# Side-chain recognition in a minibinder for a TraE/TraK family protein

The target is a TraE/TraK family protein from Enterobacteriaceae, part of a type IV conjugative transfer system, the machinery by which bacteria pass DNA between cells. The binder is a helical miniprotein of 69 residues.

Target sequence, possibly a single domain: TTPLTFNRPFISDSKGVDAPGLTQFAASFIYWRLNVTPENIDNNQKMILGFVPSDERDELKKALDIEAERIRKAGISTQFDTKEIRFMDDGSVQYSGVLKSSTTNGVIITPMKDQEKTYRLKLSYENGVINLHSFEELQPV

Starting binder: SRYEMTPERARNVAKRMTYLSKKYEKNEEPDPAELAALLGVSEEESREMLAESVGLKEPLRRARERAAQ

Structure prediction before any mutation:
């Protein structure tokens, strides 16, 4: 089973794809994946997992469970401030922006250094099913 | 164009999608007034958004079923 962040064939037939629907789901995946708190992490991950093809879901869930434990244990909250959205010729979409993070011990909230990030998502739509094939962080140029 | 996605629109779309997912999980109908308050828009704008969102119900339902498996 291939992790979500690796290259996979997706969007194999963009002619039958409802572009407004795919762009709305891409926006939602960005939001759910990157705007997390200890209180919402389980629900956010559940939303994402429902769109992952079944043969990839168990491996991703293991990785997400580890991340959720970290978020809850360290009291981490993140928020992604999107600055630019680019639709690529291969049918993927890129979101660039600032990932803002903080930690808390229950009394004090400590901001962490803002990070500029770019993410590439690959989606497909087939017979009423939205698939999230990859959610990849791109390295700075 | 009708495919234009700005950062502000993307945030509002995500909030609407989260709201719809929660409503459909409870077998409740979306309420234009609730969505309008959530997004800071008029009820007329909210109704238009909900009319445009009818096609999202089935993908959201199928994703919930897959997550439960």
């Amino acid at each position: 089973t291939t992790p979500l962040t690796f290259n996979r064939p997706f969007i194999s037939d963009s002619k039958g794809v409802d572009a407004p629907g795919l762009t709305q789901f891409a926006a939602s995946f960005i939001y759910w994946r990157l705007n997390v708190t200890p209180e919402n992490i389980d629900n956010n991950q559940k939303m994402i997992l429902g769109f992952v093809p079944s043969d990839e879901r168990d491996e991703l869930k293991k990785a997400l469970d580890i991340e959720a434990e970290r978020i809850r244990k360290a009291g981490i909250s993140t928020q992604f401030d999107t600055k630019e959205i680019r639709f690529m010729d291969d049918g993927s979409v890129q979101y660039s922006g600032v990932l803002k993070s903080s930690t808390t011990n229950g009394v004090i909230i400590t901001p962490m250094k803002d990070q500029e990030k770019t993410y590439r998502l690959k989606l497909s739509y087939e017979n009423g099913v939205i698939n999230l094939h990859s959610f990849e962080e791109l390295q700075p140029v | 164009s009708r495919y234009e996605m700005t950062p502000e629109r993307a945030r509002n779309v995500a909030k609407r999608m989260t709201y719809l997912s929660k409503k459909y999980e409870k077998n409740e109908e979306p309420d234009p007034a609730e969505l309008a308050a959530l997004l800071g828009v008029s009820e007329e704008e909210s109704r238009e958004m909900l009319a445009e969102s009818v096609g999202l119900k089935e993908p959201l339902r199928r994703a919930r079923e897959r997550a439960a498996q």

The site is largely helical. It includes the target's aromatic F25, Y31, W32 and F51, the polar Q24 and S28, and the basic K46 and R57, with strands contributing T82, K83, Y95 and I130. The binder meets it mainly through its first and third helices, and the starting design serves as the first lead.

All structures and outcomes here are model predictions, and experiments might show otherwise.

## Trial 1: S21R/A63E

Binder S21, in the first helix, rests against target M47, while A63, in the third, lies on target G50 and F51. The predicted standing of S21R/A63E is far below the current lead.

The variant has no reliable pose. Both changes put long, charged side chains where small ones met nonpolar surface, so crowding and buried charge are plausible causes, although their shares cannot be separated.

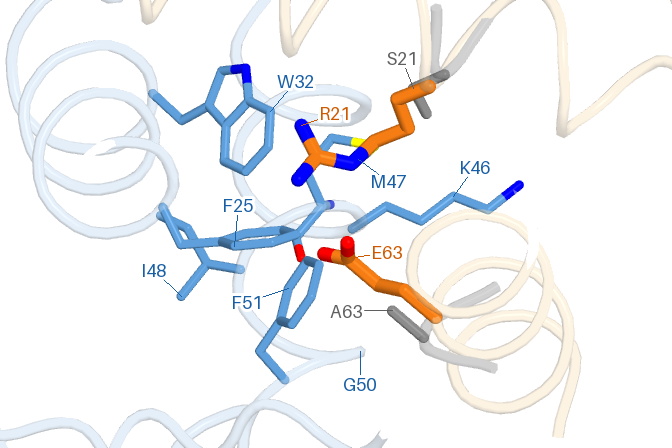
S21R/A63E overlaid on the lead's pose near target M47, G50 and F51, with old side chains gray, new ones orange and target residues blue. These views use one predicted model apiece and draw its polar contacts as dashes; some don't hold up in repeat predictions, and the text doesn't count them.

## Trial 2: E25D

Binder E25, in the first helix, forms a salt bridge with target K46. With E25D, predicted binding is probably looser than for the current lead.

No dependable pose emerges. Aspartate keeps the charge but is one methylene shorter, so it may reach the lysine less easily.

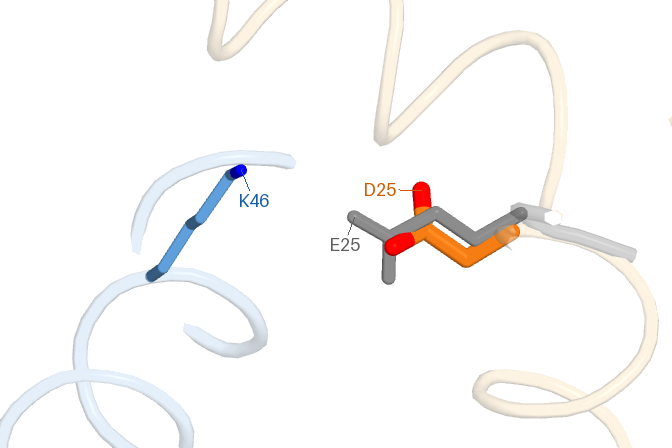
E25D shown with target K46.

## Trial 3: E4P/L56M

Binder E4 sits in the opening loop without lasting target contact, and L56, in the third helix, packs against target F25. The binder carrying E4P/L56M is predicted to outperform the current lead, and both changes are carried forward.

P4 also stays clear of the target, while M56 keeps F25 and adds G21. Flexible methionine may fit this surface better than branched leucine, and proline may stiffen the loop, but neither is tested alone.

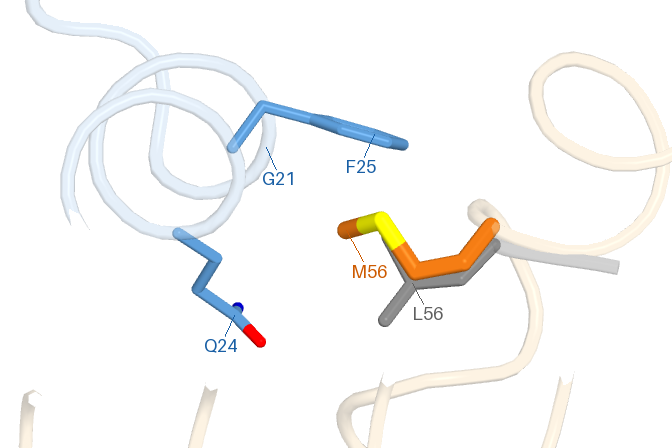
L56M among target G21, Q24 and F25.

## Trial 4: R66H

Binder R66, in the third helix, hydrogen-bonds to target N131 and the backbone of V52 and I130, while its own backbone bonds to target R57. It seems from the model that the R66H variant binds less strongly than the current lead.

H66 hydrogen-bonds to target S54, R57 and the G50 backbone, and packs against P53 and R57. Binder M56 also trades target G21 for Q24. The shorter ring finds new partners, but these apparently do not repay the ones it gives up.

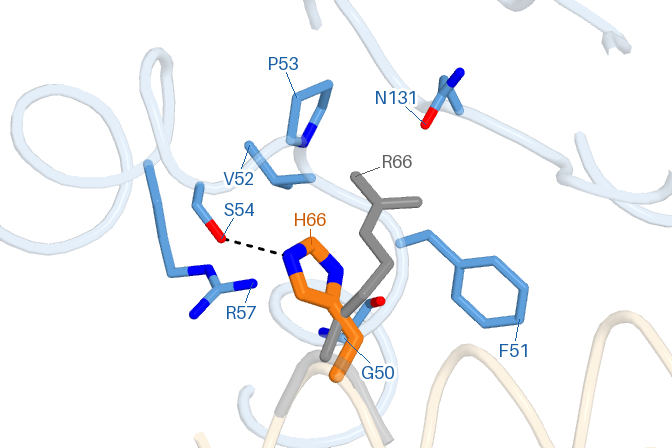
R66H near target G50, V52, P53, S54, R57 and N131.

## Trial 5: E25H

This change replaces binder E25, the salt-bridge partner of target K46, with histidine. The computed standing of E25H is below the current lead.

H25 makes no lasting contact, and binder M56 again moves from target G21 to Q24. A mostly neutral ring offers lysine little attraction. Taken with E25D, this suggests that both length and charge help in this lead.

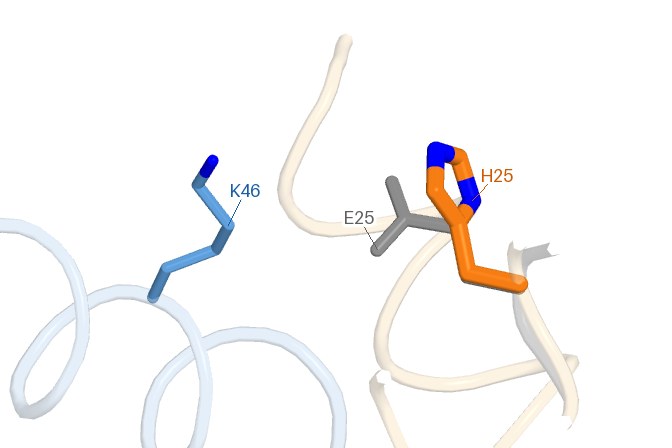
E25H shown with target K46.

## Trial 6: T18I/R66L

Binder T18, in the first helix, hydrogen-bonds to target W32, and R66 bonds to target N131 and nearby backbone. T18I/R66L is expected to bind far more loosely than the current lead.

The model cannot place this variant with confidence. Neither new side chain can form hydrogen bonds, and isoleucine adds bulk beside W32. Either change, or both, could be responsible.

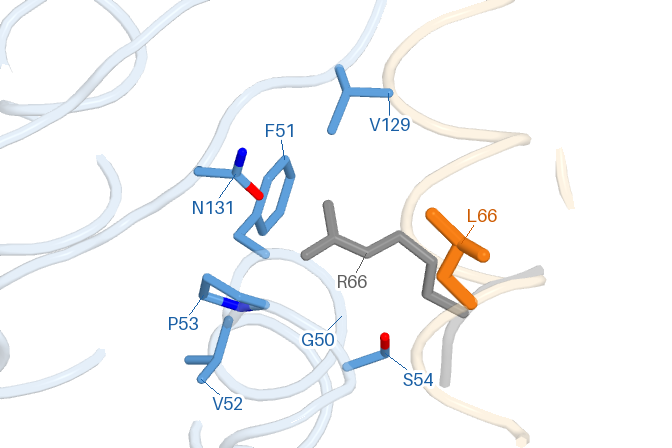
R66L overlaid on the lead's pose near target G50, F51, V52 and N131.

## Trial 7: R11K

Binder R11, in the first helix, only grazes target Y31. The binder carrying R11K outperforms the current lead in predicted binding and takes its place.

K11 brushes Y31 just as lightly, and binder P7 regains a contact with target K83 that the starting design had. Lysine keeps the charge with a smaller tip, which might let the helix settle, but the contacts offer little explanation.

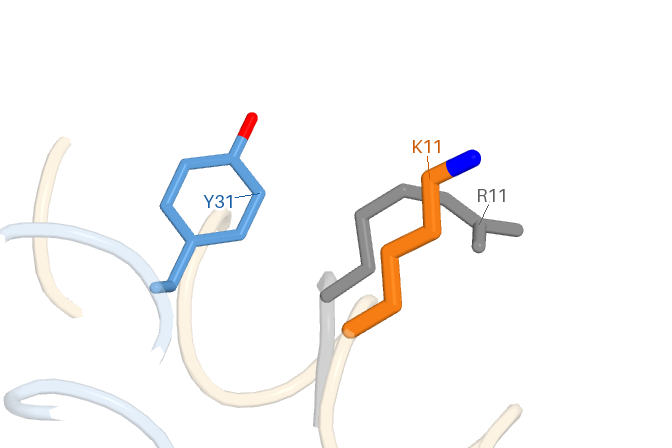
R11K beside target Y31.

## Trial 8: R16M/R66I

Binder R16, in the first helix, hydrogen-bonds to target Q24. In this lead, R66 lies on target G50 and F51 and bonds to N131 and the V52 backbone. The R16M/R66I variant appears, by prediction, to bind more strongly than the current lead, and both changes are kept.

M16 hardly reaches Q24, and I66 packs against G50 and R57. Isoleucine may help by supplying nonpolar contact and removing a positive charge near target R57, although R16M could equally account for the gain. The salt bridge from binder E25 to target K46 disappears, so it is evidently dispensable here.

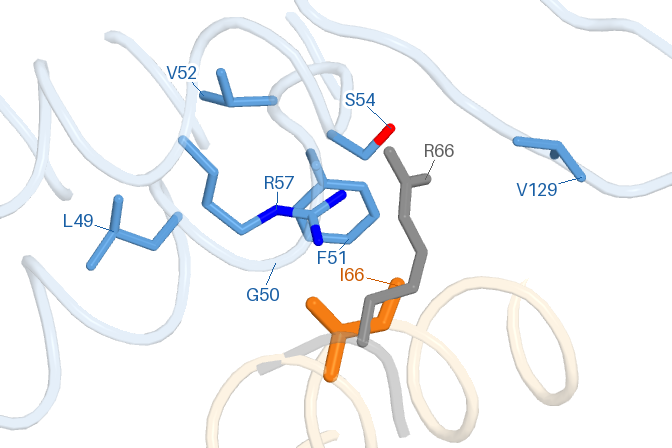
R66I near target G50, F51, V52 and R57.

## Trial 9: P59V

Binder P59, in the third helix, packs against target F25 and I130. In predicted binding, P59V stands far below the current lead.

V59 keeps both partners and adds F51, while binder M56 loses target G21. The added contact does not mean a better fit. Proline's compact ring and constrained backbone may set the local helix geometry in a way that valine cannot.

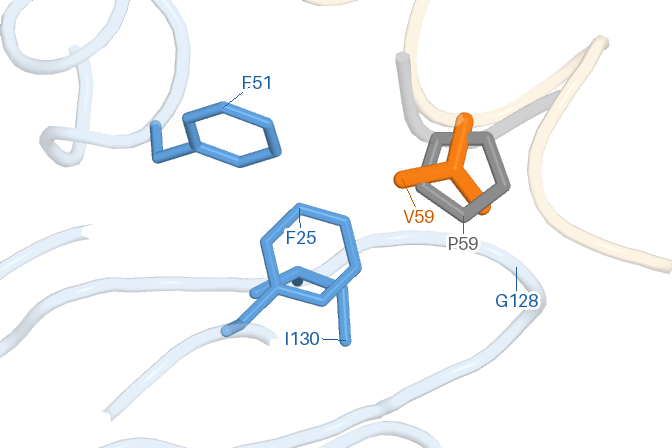
P59V among target F25, F51 and I130.

## Trial 10: N27G

Binder N27 lies in a loop and has no persistent target contact. N27G is probably indistinguishable from the current lead in predicted affinity, and it is not adopted.

G27 is likewise out of contact. Loops often accept glycine, and this position seems to contribute little to recognition.

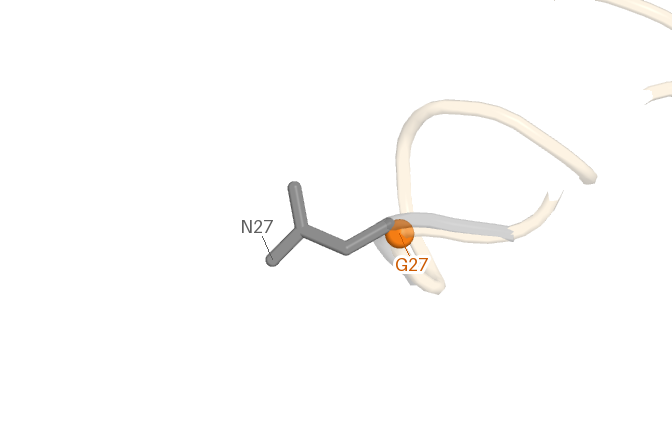
N27G, with no target residue close enough to be drawn.

## Trial 11: A14L

Binder A14, in the first helix, rests its methyl group on target Y31. The binder carrying A14L is predicted to underperform the current lead by a wide margin.

No trustworthy pose is found. Leucine normally suits an aromatic neighbour, so size is the likelier problem: the two helices may lie too close to admit it.

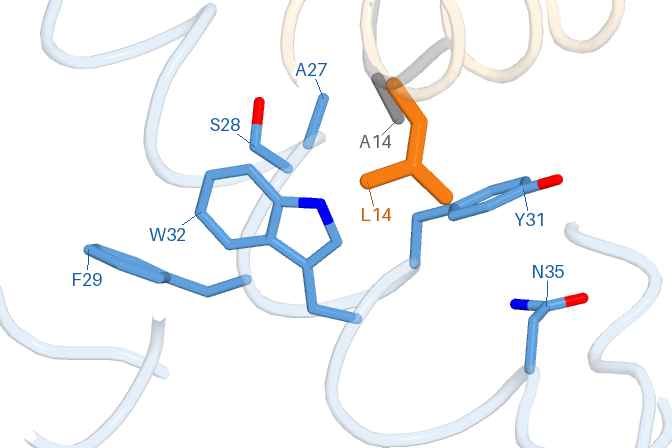
A14L overlaid on the lead's pose near target A27, S28, Y31 and W32.

## Trial 12: A14K/R64A

Binder A14 lies against target Y31, and R64, in the third helix, hydrogen-bonds to target N43. The model suggests that A14K/R64A binds far less strongly than the current lead.

The pose is again uncertain. A lysine too large for position 14 would agree with the leucine result, but removing the arginine's hydrogen-bonding group may also contribute.

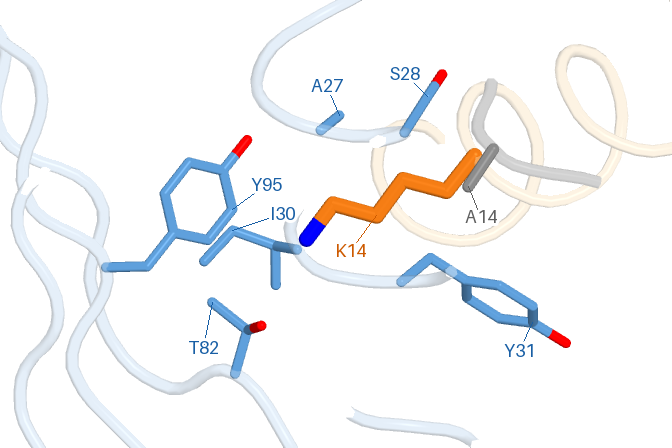
A14K overlaid on the lead's pose near target A27, S28, Y31 and Y95.

## Trial 13: V13Y/L60M

Binder V13, in the first helix, packs against target Q24, and L60, in the third, against target F25. The computed standing of V13Y/L60M is far below the current lead.

Y13 and M60 keep the same partners, but the binder shifts on the target. The large tyrosine ring may force that movement, though an effect of methionine cannot be excluded.

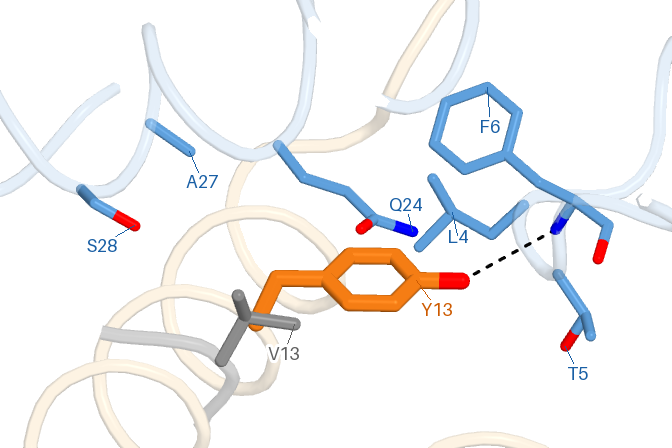
V13Y near target F6, Q24, A27 and S28.

## Trial 14: R9A

Binder R9, in the first helix, makes only glancing contact with target Q24. R9A is probably a looser binder than the current lead, according to the prediction.

A9 has no lasting contact, and binder M56 loses target G21. So faint an original contact hardly explains the decline; arginine may act through its charge or by supporting the binder's fold.

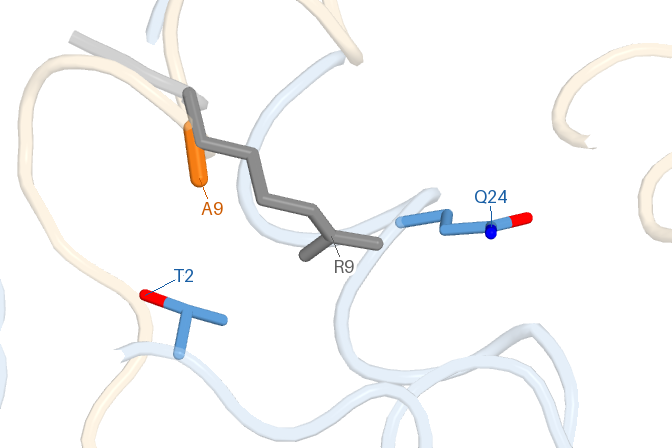
R9A shown with target T2 and Q24.

## Trial 15: R9Q/K11E

Binder R9 and K11 lightly brush target Q24 and Y31, respectively. The binder carrying R9Q/K11E is expected to fall far short of the current lead.

It cannot be positioned reliably. The pair removes two positive charges and adds a negative one near the start of the first helix. As with R9A, charge may matter more than the sparse contacts imply, but the two changes are not resolved individually.

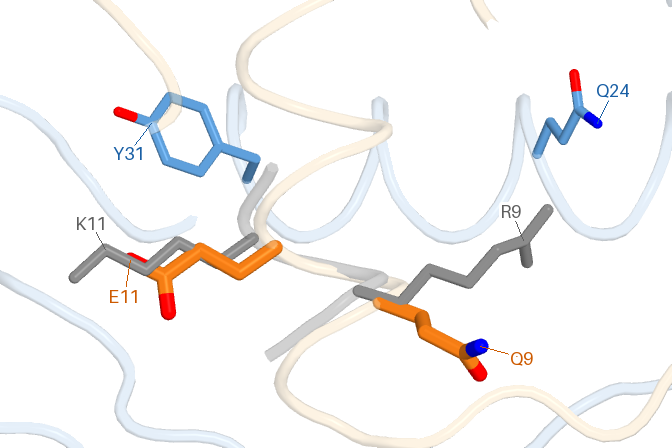
R9Q/K11E shown with target Q24 and Y31.

## Trial 16: A14G

This change removes the methyl group with which binder A14 meets target Y31. In the model, the A14G variant seems to bind more strongly than the current lead, and it is carried forward.

G14 only skims S28 and Y31, but binder A10 now packs against target Y95, and V13 against target A27. Glycine usually costs helix stability, yet here it probably lets the helix sit closer. The same shortage of room would account for the leucine and lysine results.

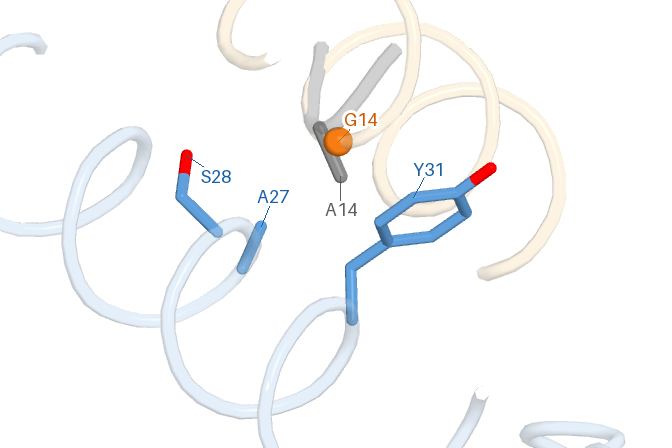
A14G beside target A27, S28 and Y31.

## Trial 17: A10L/M17F

In the first helix, binder A10 touches target Y95, and M17 nestles among target F25, S28 and W32. The predicted standing of A10L/M17F is far below the current lead.

No convincing pose results. Both changes add bulk to a closely fitted face, and phenylalanine cannot bend as methionine does. Crowding at either position is plausible.

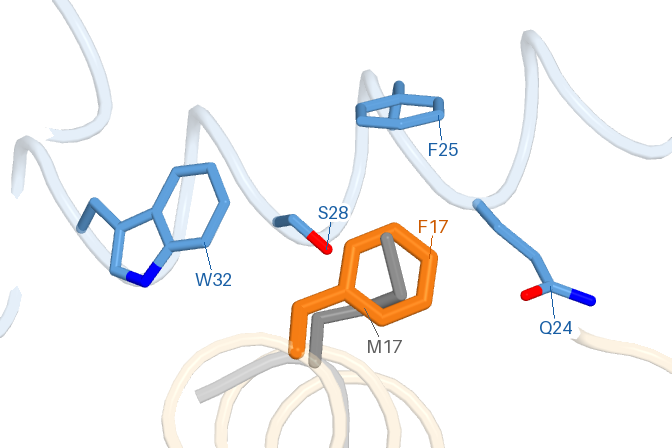
M17F among target Q24, F25, S28 and W32.

## Trial 18: P7V/R62K

Binder P7, at the start of the first helix, packs against target T82 and K83. R62, in the third helix, touches target V129 and lies near the like-charged R57. P7V/R62K is expected to bind far more loosely than the current lead.

V7 retains only T82, K62 has no lasting contact, and binder A10 loses target Y95. A new hydrogen bond from the backbone of binder E52 to target Q24 does not appear to compensate. Lost packing on both helices is a likely cause, with neither change isolated.

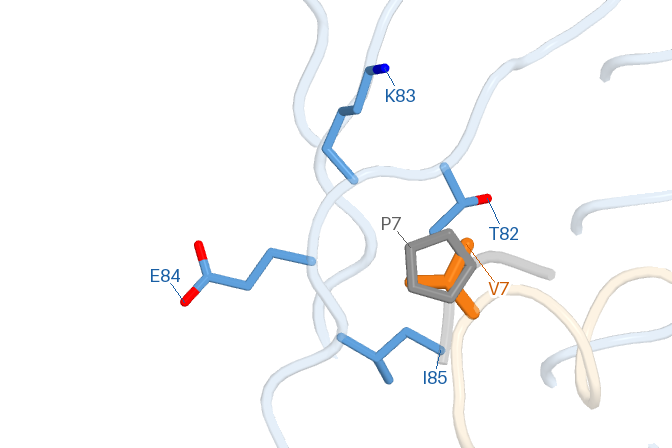
P7V beside target T82, K83, E84 and I85.

## Trial 19: T18A

Binder T18 hydrogen-bonds to target W32 from the first helix. The binder carrying T18A is predicted to underperform the current lead and is set aside.

A18 packs against target Y31, and binder K11 gains a salt bridge with target D81. These apparently fail to replace the bond to W32. A useful role for the threonine hydroxyl also fits the T18I/R66L result.

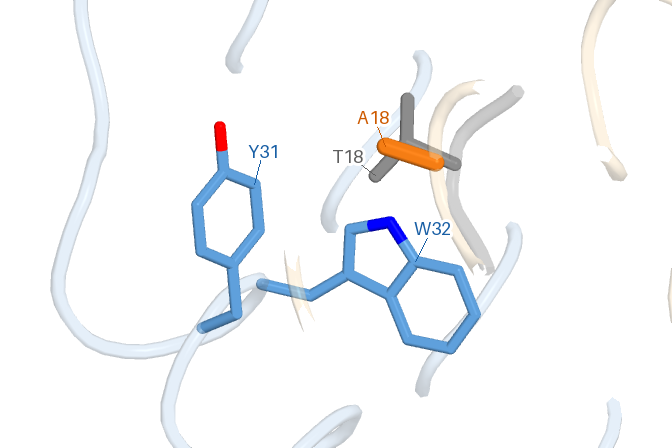
T18A beside target Y31 and W32.

## The resulting design

The best design overall is the lead from trial 16, which carries E4P/R11K/A14G/R16M/L56M/R66I. It is predicted to bind far better than the starting design, and its interface is modelled with confidence.

Final binder: SRYPMTPERAKNVGKMMTYLSKKYEKNEEPDPAELAALLGVSEEESREMLAESVGMKEPLRRAREIAAQ

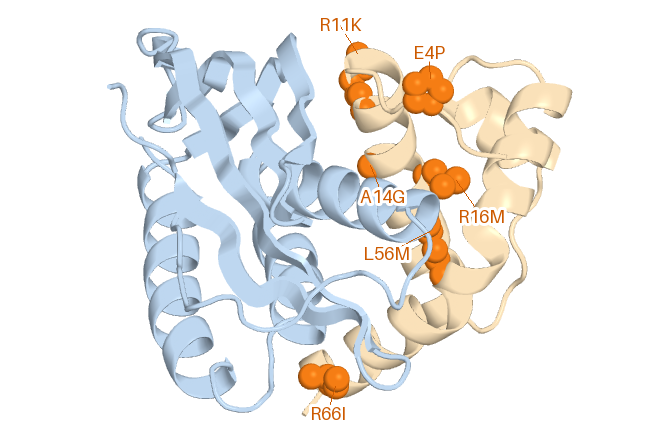
The final complex, with the target pale blue, the binder pale orange and side chains that differ from the start as orange spheres.

## What the target asks of a binder

The predictions favor a first helix that lies close against target Q24, A27, S28 and Y31. Binder position 14 does best as glycine, with modest side chains around it: A10 on target Y95, V13 on Q24 and A27, and S21 on M47. Binder M17 supplies flexible packing among target F25, S28 and W32, and T18 offers W32 a hydroxyl. Binder M5 and P7 extend the interface to target T23, T82 and K83, and the basic R9 and K11 appear useful despite little direct contact.

On the third helix, the predictions favor mostly nonpolar packing: binder M56 and P59 on target F25, A63 on G50 and F51, and I66 on G50 and R57. The support for M56 and I66, like that for P4 and M16, comes only from paired changes. Glutamate is the best residue tried at binder position 25, although its salt bridge to target K46 does not persist.

The clearest things to avoid are bulk at binder position 14, valine in place of P59, and loss of the T18 hydroxyl. Paired changes also caution against enlarging positions 10, 13, 17, 21 and 63, or making the start of the first helix more acidic. On this surface, the predictions reward a close fit more consistently than larger side chains or added contacts.